# Designing a minibinder against a bacterial GIY-YIG nuclease

A tryptophan in one of its loops is the most distinctive residue at this site on our target, a bacterial GIY-YIG nuclease family protein. Around it lie hydrophobic side chains and a helix bearing positive charges. The binder is a 65-residue miniprotein with three helices.

Target sequence: MVNVALDWKRIDWMPNETWKKNILPKLEAVGLKPADLKRSVYVIRLNGDFCIQYPWRQSPTIYIGEGNFGQRINSHRAWVKELEGLVGDFAFQVRIAIPRVKNSPDAYLDCEAALIARFGELFGTAPLWNKQYESRRNGYLYNQKQVDQAICKGSGAKYKWAIAPMRSSTFYANFRRTDRKAAQAGEFRR

Starting binder: MSALEALSNLSDKQYELLIKARKEFGGATLISDIKSIEDVQKDIKKFIEFIKFLKENYPEILEPN

Folding the sequences together gives this model.
Amino acid sequence: MVNVALDWKRIDWMPNETWKKNILPKLEAVGLKPADLKRSVYVIRLNGDFCIQYPWRQSPTIYIGEGNFGQRINSHRAWVKELEGLVGDFAFQVRIAIPRVKNSPDAYLDCEAALIARFGELFGTAPLWNKQYESRRNGYLYNQKQVDQAICKGSGAKYKWAIAPMRSSTFYANFRRTDRKAAQAGEFRR
Amino acid sequence: MSALEALSNLSDKQYELLIKARKEFGGATLISDIKSIEDVQKDIKKFIEFIKFLKENYPEILEPN
């Protein structure tokens, strides 16, 4: 059995940012170099204020991906722009790790599949933009706490749209007030 | 300011307009009906369409207080 450590690095990402001027300096500031990023695994999350109601639980996670981060993050701009007016002008959060296994250059593919499978176990489906599960290539072992740190549970309002403020957000109390008014006006719980 | 932020900080007057707007638009997906990824995608798409409807017909709901 091979155990794989996941040392998640975090950046904030605005969809309008450019690689050379904005994204790469943020990555270097957290200790990631361009050579490291060719075979990455990453999790894209809403900002710290909002989460999505999945079938079983809420999470800010919208996508789990792999590969050459510079090419991949650029391709995701179209998807993120769909949400730009909805979630505000704040950046998304991205968690990035480089899985390393001796003589296994494709470990990142196994890691992505393991993260998506774990997400399915917690939330009842794959993340919003993944649509489907991926097959494990190697069956490596990942520390469950490190995996869960990246794919992140959230806790937000339950009687609203699928996207809702998290309990840790300053918007939560105000959102709860609006929710109670809807219930009093005849939009019943149950 | 985002639509989610505006909708999370409504005045009482804006809230009453939101209820009227919901009825005109045809209602929102109930969270209790989310059982698959397709349901999540449909809810988000409908919410984006609702925000577009608000911007066109009830822009005052999305104004800051």

All structures and effects here come from computer prediction, and real binding may differ.

At the start, the binder's first helix rests against the target's F50, L86 and F171, its second runs along R177 to A182, and its third meets L128, I163 and that tryptophan, W161. Each variant is built from, and compared with, the best design so far, called the parent. Changes always refer to the binder.

## 1. F47Q

Predicted binding improves with F47Q. In the third helix, phenylalanine packs against the target's L86 and W161. Glutamine keeps those contacts and adds hydrogen bonds to the backbone of the target's A162 and I163, while the binder's D43 gives up its own bond to A162. An amide can pair with exposed backbone as a phenyl ring cannot, which probably explains the gain. This variant becomes the parent.

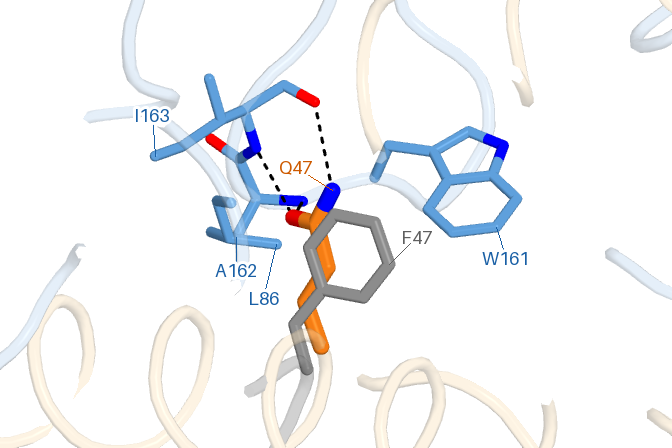
F47Q beside L86, W161, A162 and I163, with the old side chain gray, the new one orange and target residues blue. Throughout, dashed lines are the polar contacts of just the one model drawn; the text goes by what most predictions agree on, which may be fewer bonds.

## 2. L18F, I31A and I44V

The expected outcome of L18F, I31A and I44V is no real change in binding. In the second helix, F18 reaches the target's W161, whereas leucine only grazed T178. Loop position 31 contributes little either way. In the third helix, the shorter V44 keeps the target's L128 and I163 but loses A162. Gains and losses may cancel, and the parent stays.

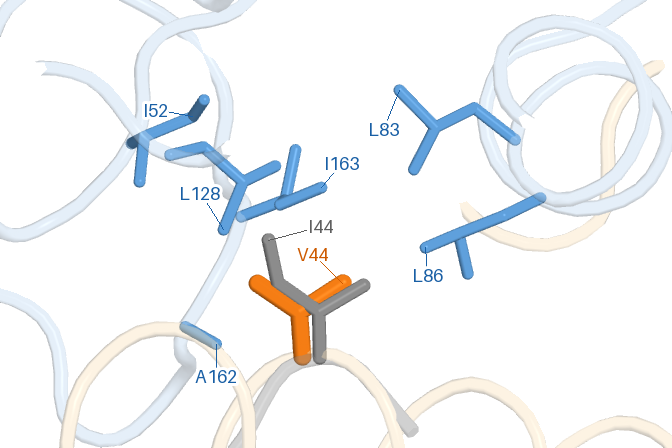
I44V among the target's I52, L83, L86, L128, A162 and I163.

## 3. I31A

Next to the parent, the variant with I31A alone is predicted to bind about equally well. Isoleucine has no lasting target contact in this parent, and alanine merely brushes the target's K160 and W161. A large side chain seems dispensable here, but removing it earns nothing, so the change is not kept.

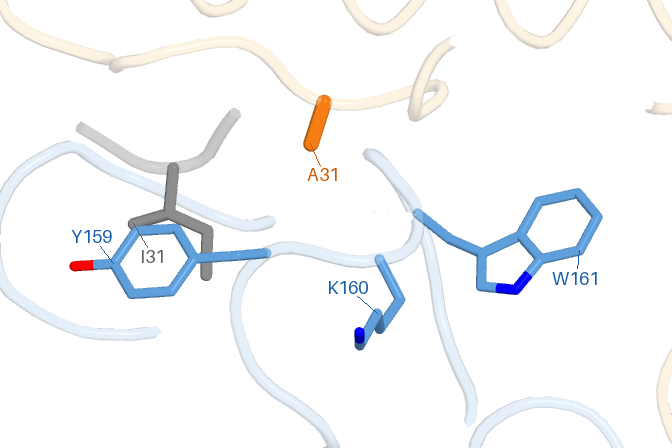
I31A near the target's Y159, K160 and W161, with the old binder laid onto the new pose.

## 4. R22L

With R22L applied, modelled binding is roughly maintained. This second-helix position trades arginine's packing on the target's F188 for leucine's packing on A182 and A185. One small hydrophobic contact apparently substitutes for another, and R22 stays.

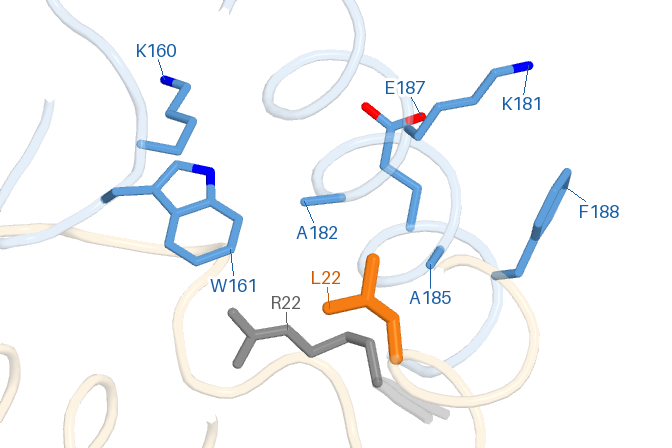
R22L with the target's A182, A185, E187 and F188 nearby.

## 5. Q41E, D43E and Q47F

Predicted affinity after Q41E, D43E and Q47F: sharply reduced. The variant cannot be placed reliably on the target, so only the old contacts can guide us. All three positions sit in the third helix, where Q41 hydrogen-bonds to the backbone of the target's L128, D43 packs on A162, and Q47 bonds to the A162 and I163 backbone.

Restoring phenylalanine removes the amide of Q47. Yet the starting design docks with F47, so the glutamates may share the blame. The parent is retained.

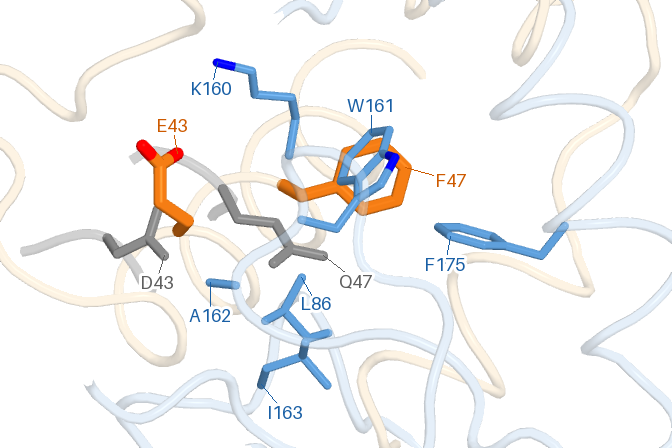
Q47F and D43E near the target's L86, W161, A162 and I163, with the variant laid onto the parent's pose.

## 6. N9K, S36A and I44W

With N9K, S36A and I44W introduced, computed affinity falls steeply, and no trustworthy binding pose emerges. In the parent, loop residue N9 hydrogen-bonds to the target's N174, S36 skims P55 and T125, and I44 nestles against L128, A162 and I163. Tryptophan may be too bulky for that last space, though it is never tested alone. None of these changes is kept.

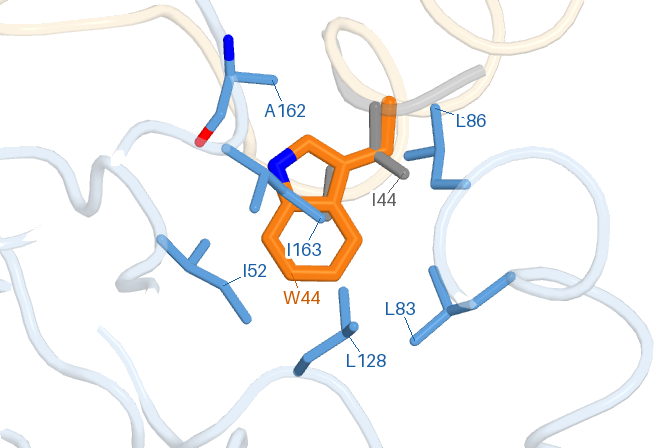
I44W among the target's L86, L128, A162 and I163, with the variant laid onto the parent's pose.

## 7. A3P, L30E and I37L

Binding is predicted to improve with A3P, L30E and I37L. Proline, often comfortable at the start of a helix, packs on the target's L86, which alanine hardly reached. Loop residue E30 settles against the target's K160, a plausible partner for its negative charge. L37 preserves isoleucine's contacts with T125 and L128 on the target.

The binder's R22 also gains a salt bridge to the target's E187. No single change can claim the credit, and all three pass into the new parent.

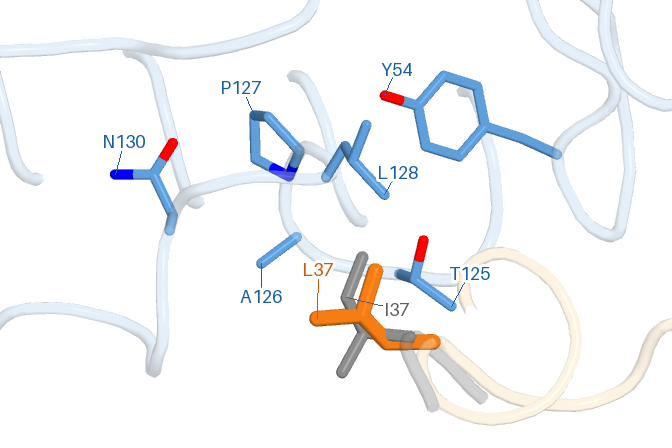
I37L beside the target's Y54, T125, P127 and L128.

## 8. L10D

The computed outcome of L10D is a loss of binding. Leucine, in the loop between the first two helices, only grazes the target's T178. Aspartate packs on N174 and bonds through its backbone to R177, which looks helpful locally.

Farther away, however, the binder loses the R22 salt bridge and the packing of E30 and I44 on the target's K160 and A162. Leucine may help hold the helices in position, and it stays.

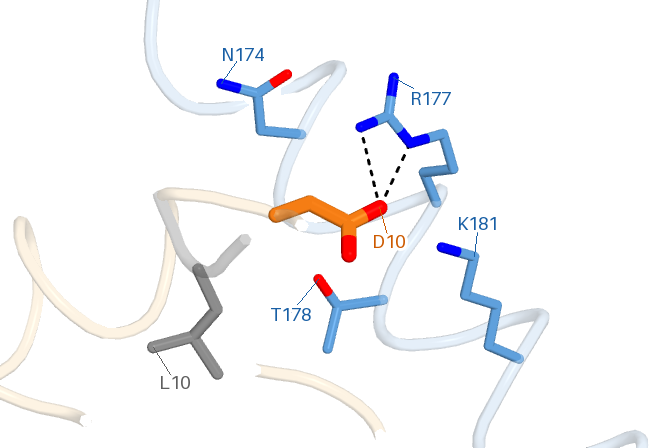
L10D near the target's N174, R177, T178 and K181.

## 9. I48W

Compared with the parent, the I48W variant is expected to bind worse. This third-helix isoleucine packs on the target's L86, and tryptophan extends the contact to G85. Meanwhile, the binder's Q47 loses its hydrogen bond to the target's A162, and I44 loses its packing there. The larger ring probably nudges the helix out of place. I48 remains.

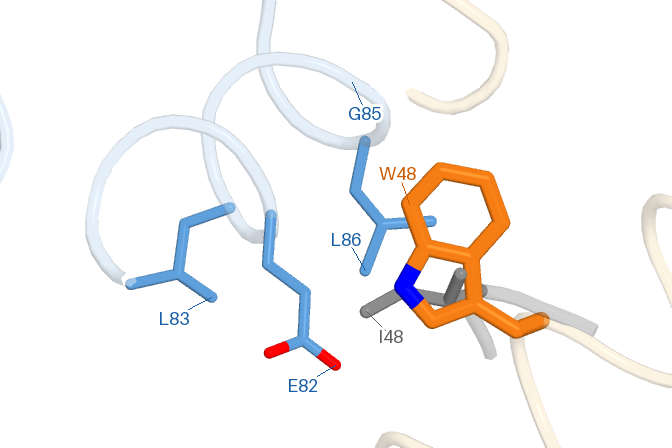
I48W against the target's E82, L83, G85 and L86.

## 10. Y15F, L18V and I51V

With Y15F, L18V and I51V applied, predicted binding is enhanced. In the second helix, F15 keeps tyrosine's packing on the target's T178, K181 and A182 but gives up the hydrogen bond to the A182 backbone. V18 withdraws from a faint contact with the target's W161, and in the third helix V51 still packs on L86.

The binder's I19 gains a contact with the target's E187. Smaller side chains may let the helices settle better, but the contacts offer no clear explanation. All three changes are carried forward.

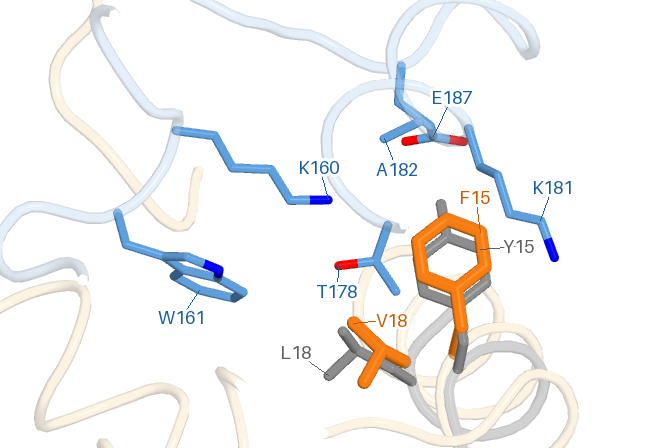
Y15F and L18V with the target's W161, T178, K181, A182 and E187.

## 11. L4Q, L10Q and T29I

Expected affinity after L4Q, L10Q and T29I: greatly reduced. In the first helix, L4 fills a hydrophobic patch formed by the target's F50, L86, V87, F90 and I163. Glutamine adds a hydrogen bond to the I163 backbone but stops packing on L86, V87 and F90.

In the loops, Q10 loses the backbone bond to the target's R177, while position 29 stays marginal. Putting a polar group in a greasy patch is a likely cost, although the changes cannot be separated. The parent stands.

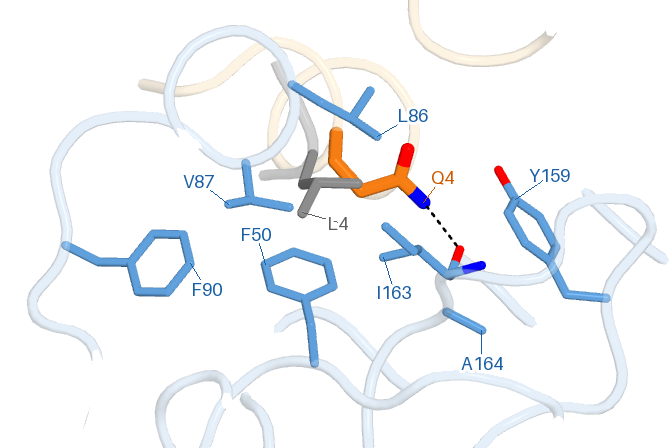
L4Q among the target's F50, L86, V87, F90 and I163.

## 12. L7M

With L7M introduced, modelled affinity falls. This first-helix leucine scarcely meets the target's F175, whereas methionine packs on W161. The contacts do not explain the decline, though a more flexible side chain might support the binder's fold less well. L7 is kept.

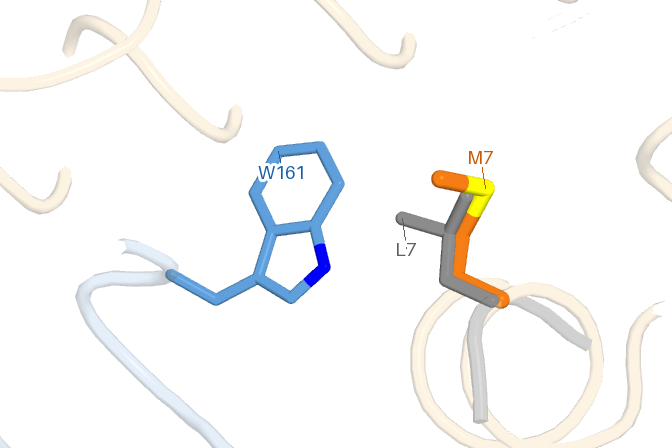
L7M next to the target's W161.

## 13. L4Y, R22W and S36Y

Predicted binding worsens greatly with L4Y, R22W and S36Y. Y4 reaches the target's W161 and bonds to the I163 backbone, but abandons V87 and F90. W22 packs on the target's F188, which arginine only brushed, and Y36 remains peripheral.

The binder's Q47 also loses its hydrogen bonds to the target's A162 and I163. As with glutamine, a newcomer at position 4 may fit the patch poorly and compete for that backbone, though neither is tested alone. The variant is dropped.

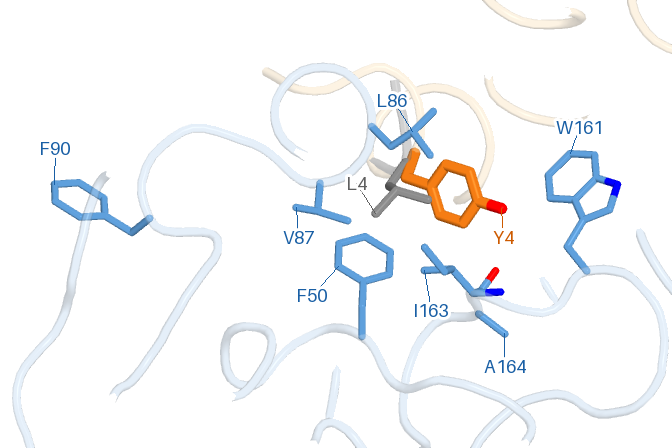
L4Y among the target's F50, L86, V87, F90, W161 and I163.

## 14. E30L

The predicted outcome of E30L is a loss of binding. In this parent, glutamate sits loosely near the target's K160, F188 and R190, while the restored leucine packs on W161. Negative charge probably suits the nearby lysine and arginine even without a firm salt bridge. E30 stays, and the result suggests it contributed to variant 7.

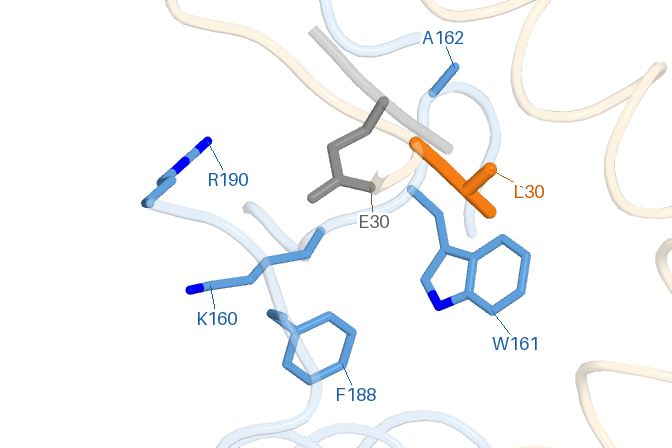
E30L near the target's K160, W161, F188 and R190.

## 15. I34A

Next to the parent, the I34A variant is computed to bind worse. Isoleucine in the loop before the third helix packs on the target's P55, which alanine can hardly reach. The binder's I31 and V40 pick up contacts, but these apparently fail to replace the lost hydrophobic cover. I34 is retained.

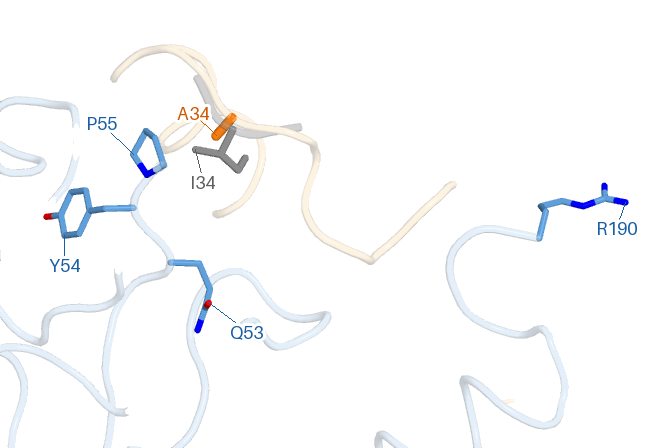
I34A beside the target's Q53, Y54, P55 and R190.

## 16. E5I, I19Q and L37I

With E5I, I19Q and L37I applied, binding is expected to be much reduced. In the first helix, I5 removes a negative charge close to the target's D49 and keeps the packing on its F50 and F171. Q19 still meets the target's E187, and I37 adds Y54 and T125 to its L128 contact.

These look harmless locally, but the binder's S8, V40 and I44 lose contacts with the target's P165, Y54 and A162, respectively. The size of the decline remains unexplained, and the parent stays.

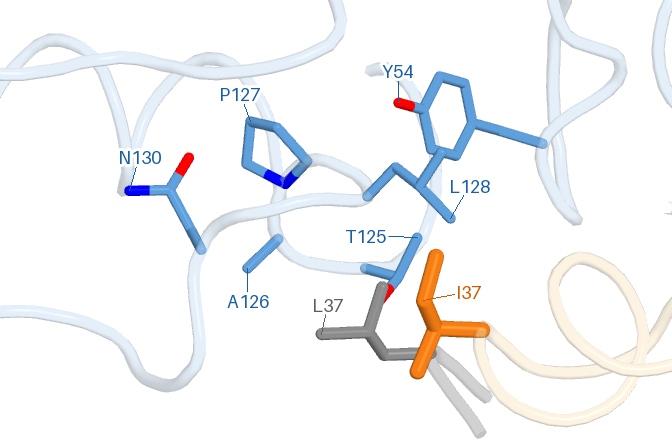
L37I beside the target's Y54, T125, P127 and L128.

## 17. P3R, D43V and F50R

Modelled affinity after P3R, D43V and F50R: sharply reduced, with no dependable pose to inspect. In the parent, P3 packs on the target's L86, D43 forms a salt bridge with R190, and the binder's F50 packs on W161. The variant puts positive charges at hydrophobic contacts and removes the acid that pairs with R190. Any of these could matter, and none is kept.

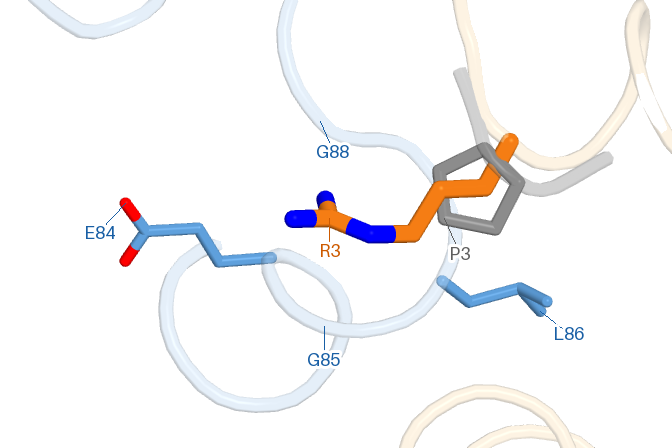
P3R near the target's E84, G85, L86 and G88.

## What this target wants

The best design is variant 10, which carries A3P, Y15F, L18V, L30E, I37L, F47Q and I51V. It has a confidently modelled interface and is predicted to bind far better than the starting design.

Final binder: MSPLEALSNLSDKQFELVIKARKEFGGATEISDIKSLEDVQKDIKKQIEFVKFLKENYPEILEPN

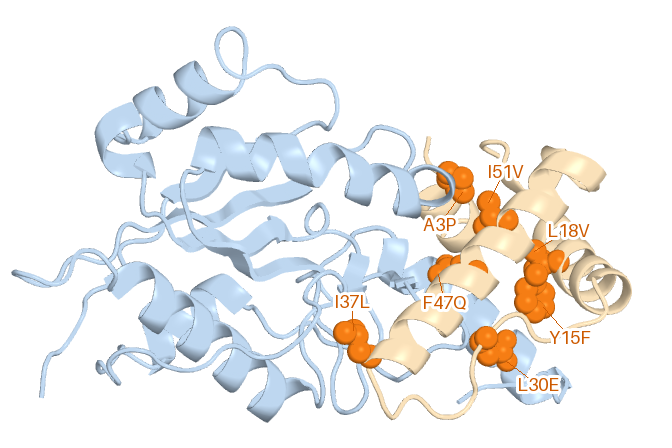
The final complex, with the target pale blue, the binder pale orange and side chains that differ from the start as orange spheres.

The predictions favor glutamine at binder position 47, where it bonds to the backbone of the target's A162 and I163 while packing beside W161. Around it, they favor moderately sized aliphatic side chains: L4 in the target's F50, L86, V87 and F90 patch, I44 against L128 and I163, I48 on L86, and I34 on P55.

The favored design also places aromatic rings at binder positions 15 and 50, against the target's T178 to A182 stretch and W161, respectively. Its acids face the target's basic residues, with D12 by R177 and K181, E30 near K160, and D43 by R190. Only the last of these regions' acids to be introduced, E30, is tested alone.

The predictions discourage tryptophan at position 48, alanine at 34, aspartate at 10 and methionine at 7. With less certainty, they also discourage bulk at 44 and polar or aromatic replacements for L4. An added contact is a poor reason by itself to keep a change, especially if it disturbs the binder's hold on the target's A162 and I163.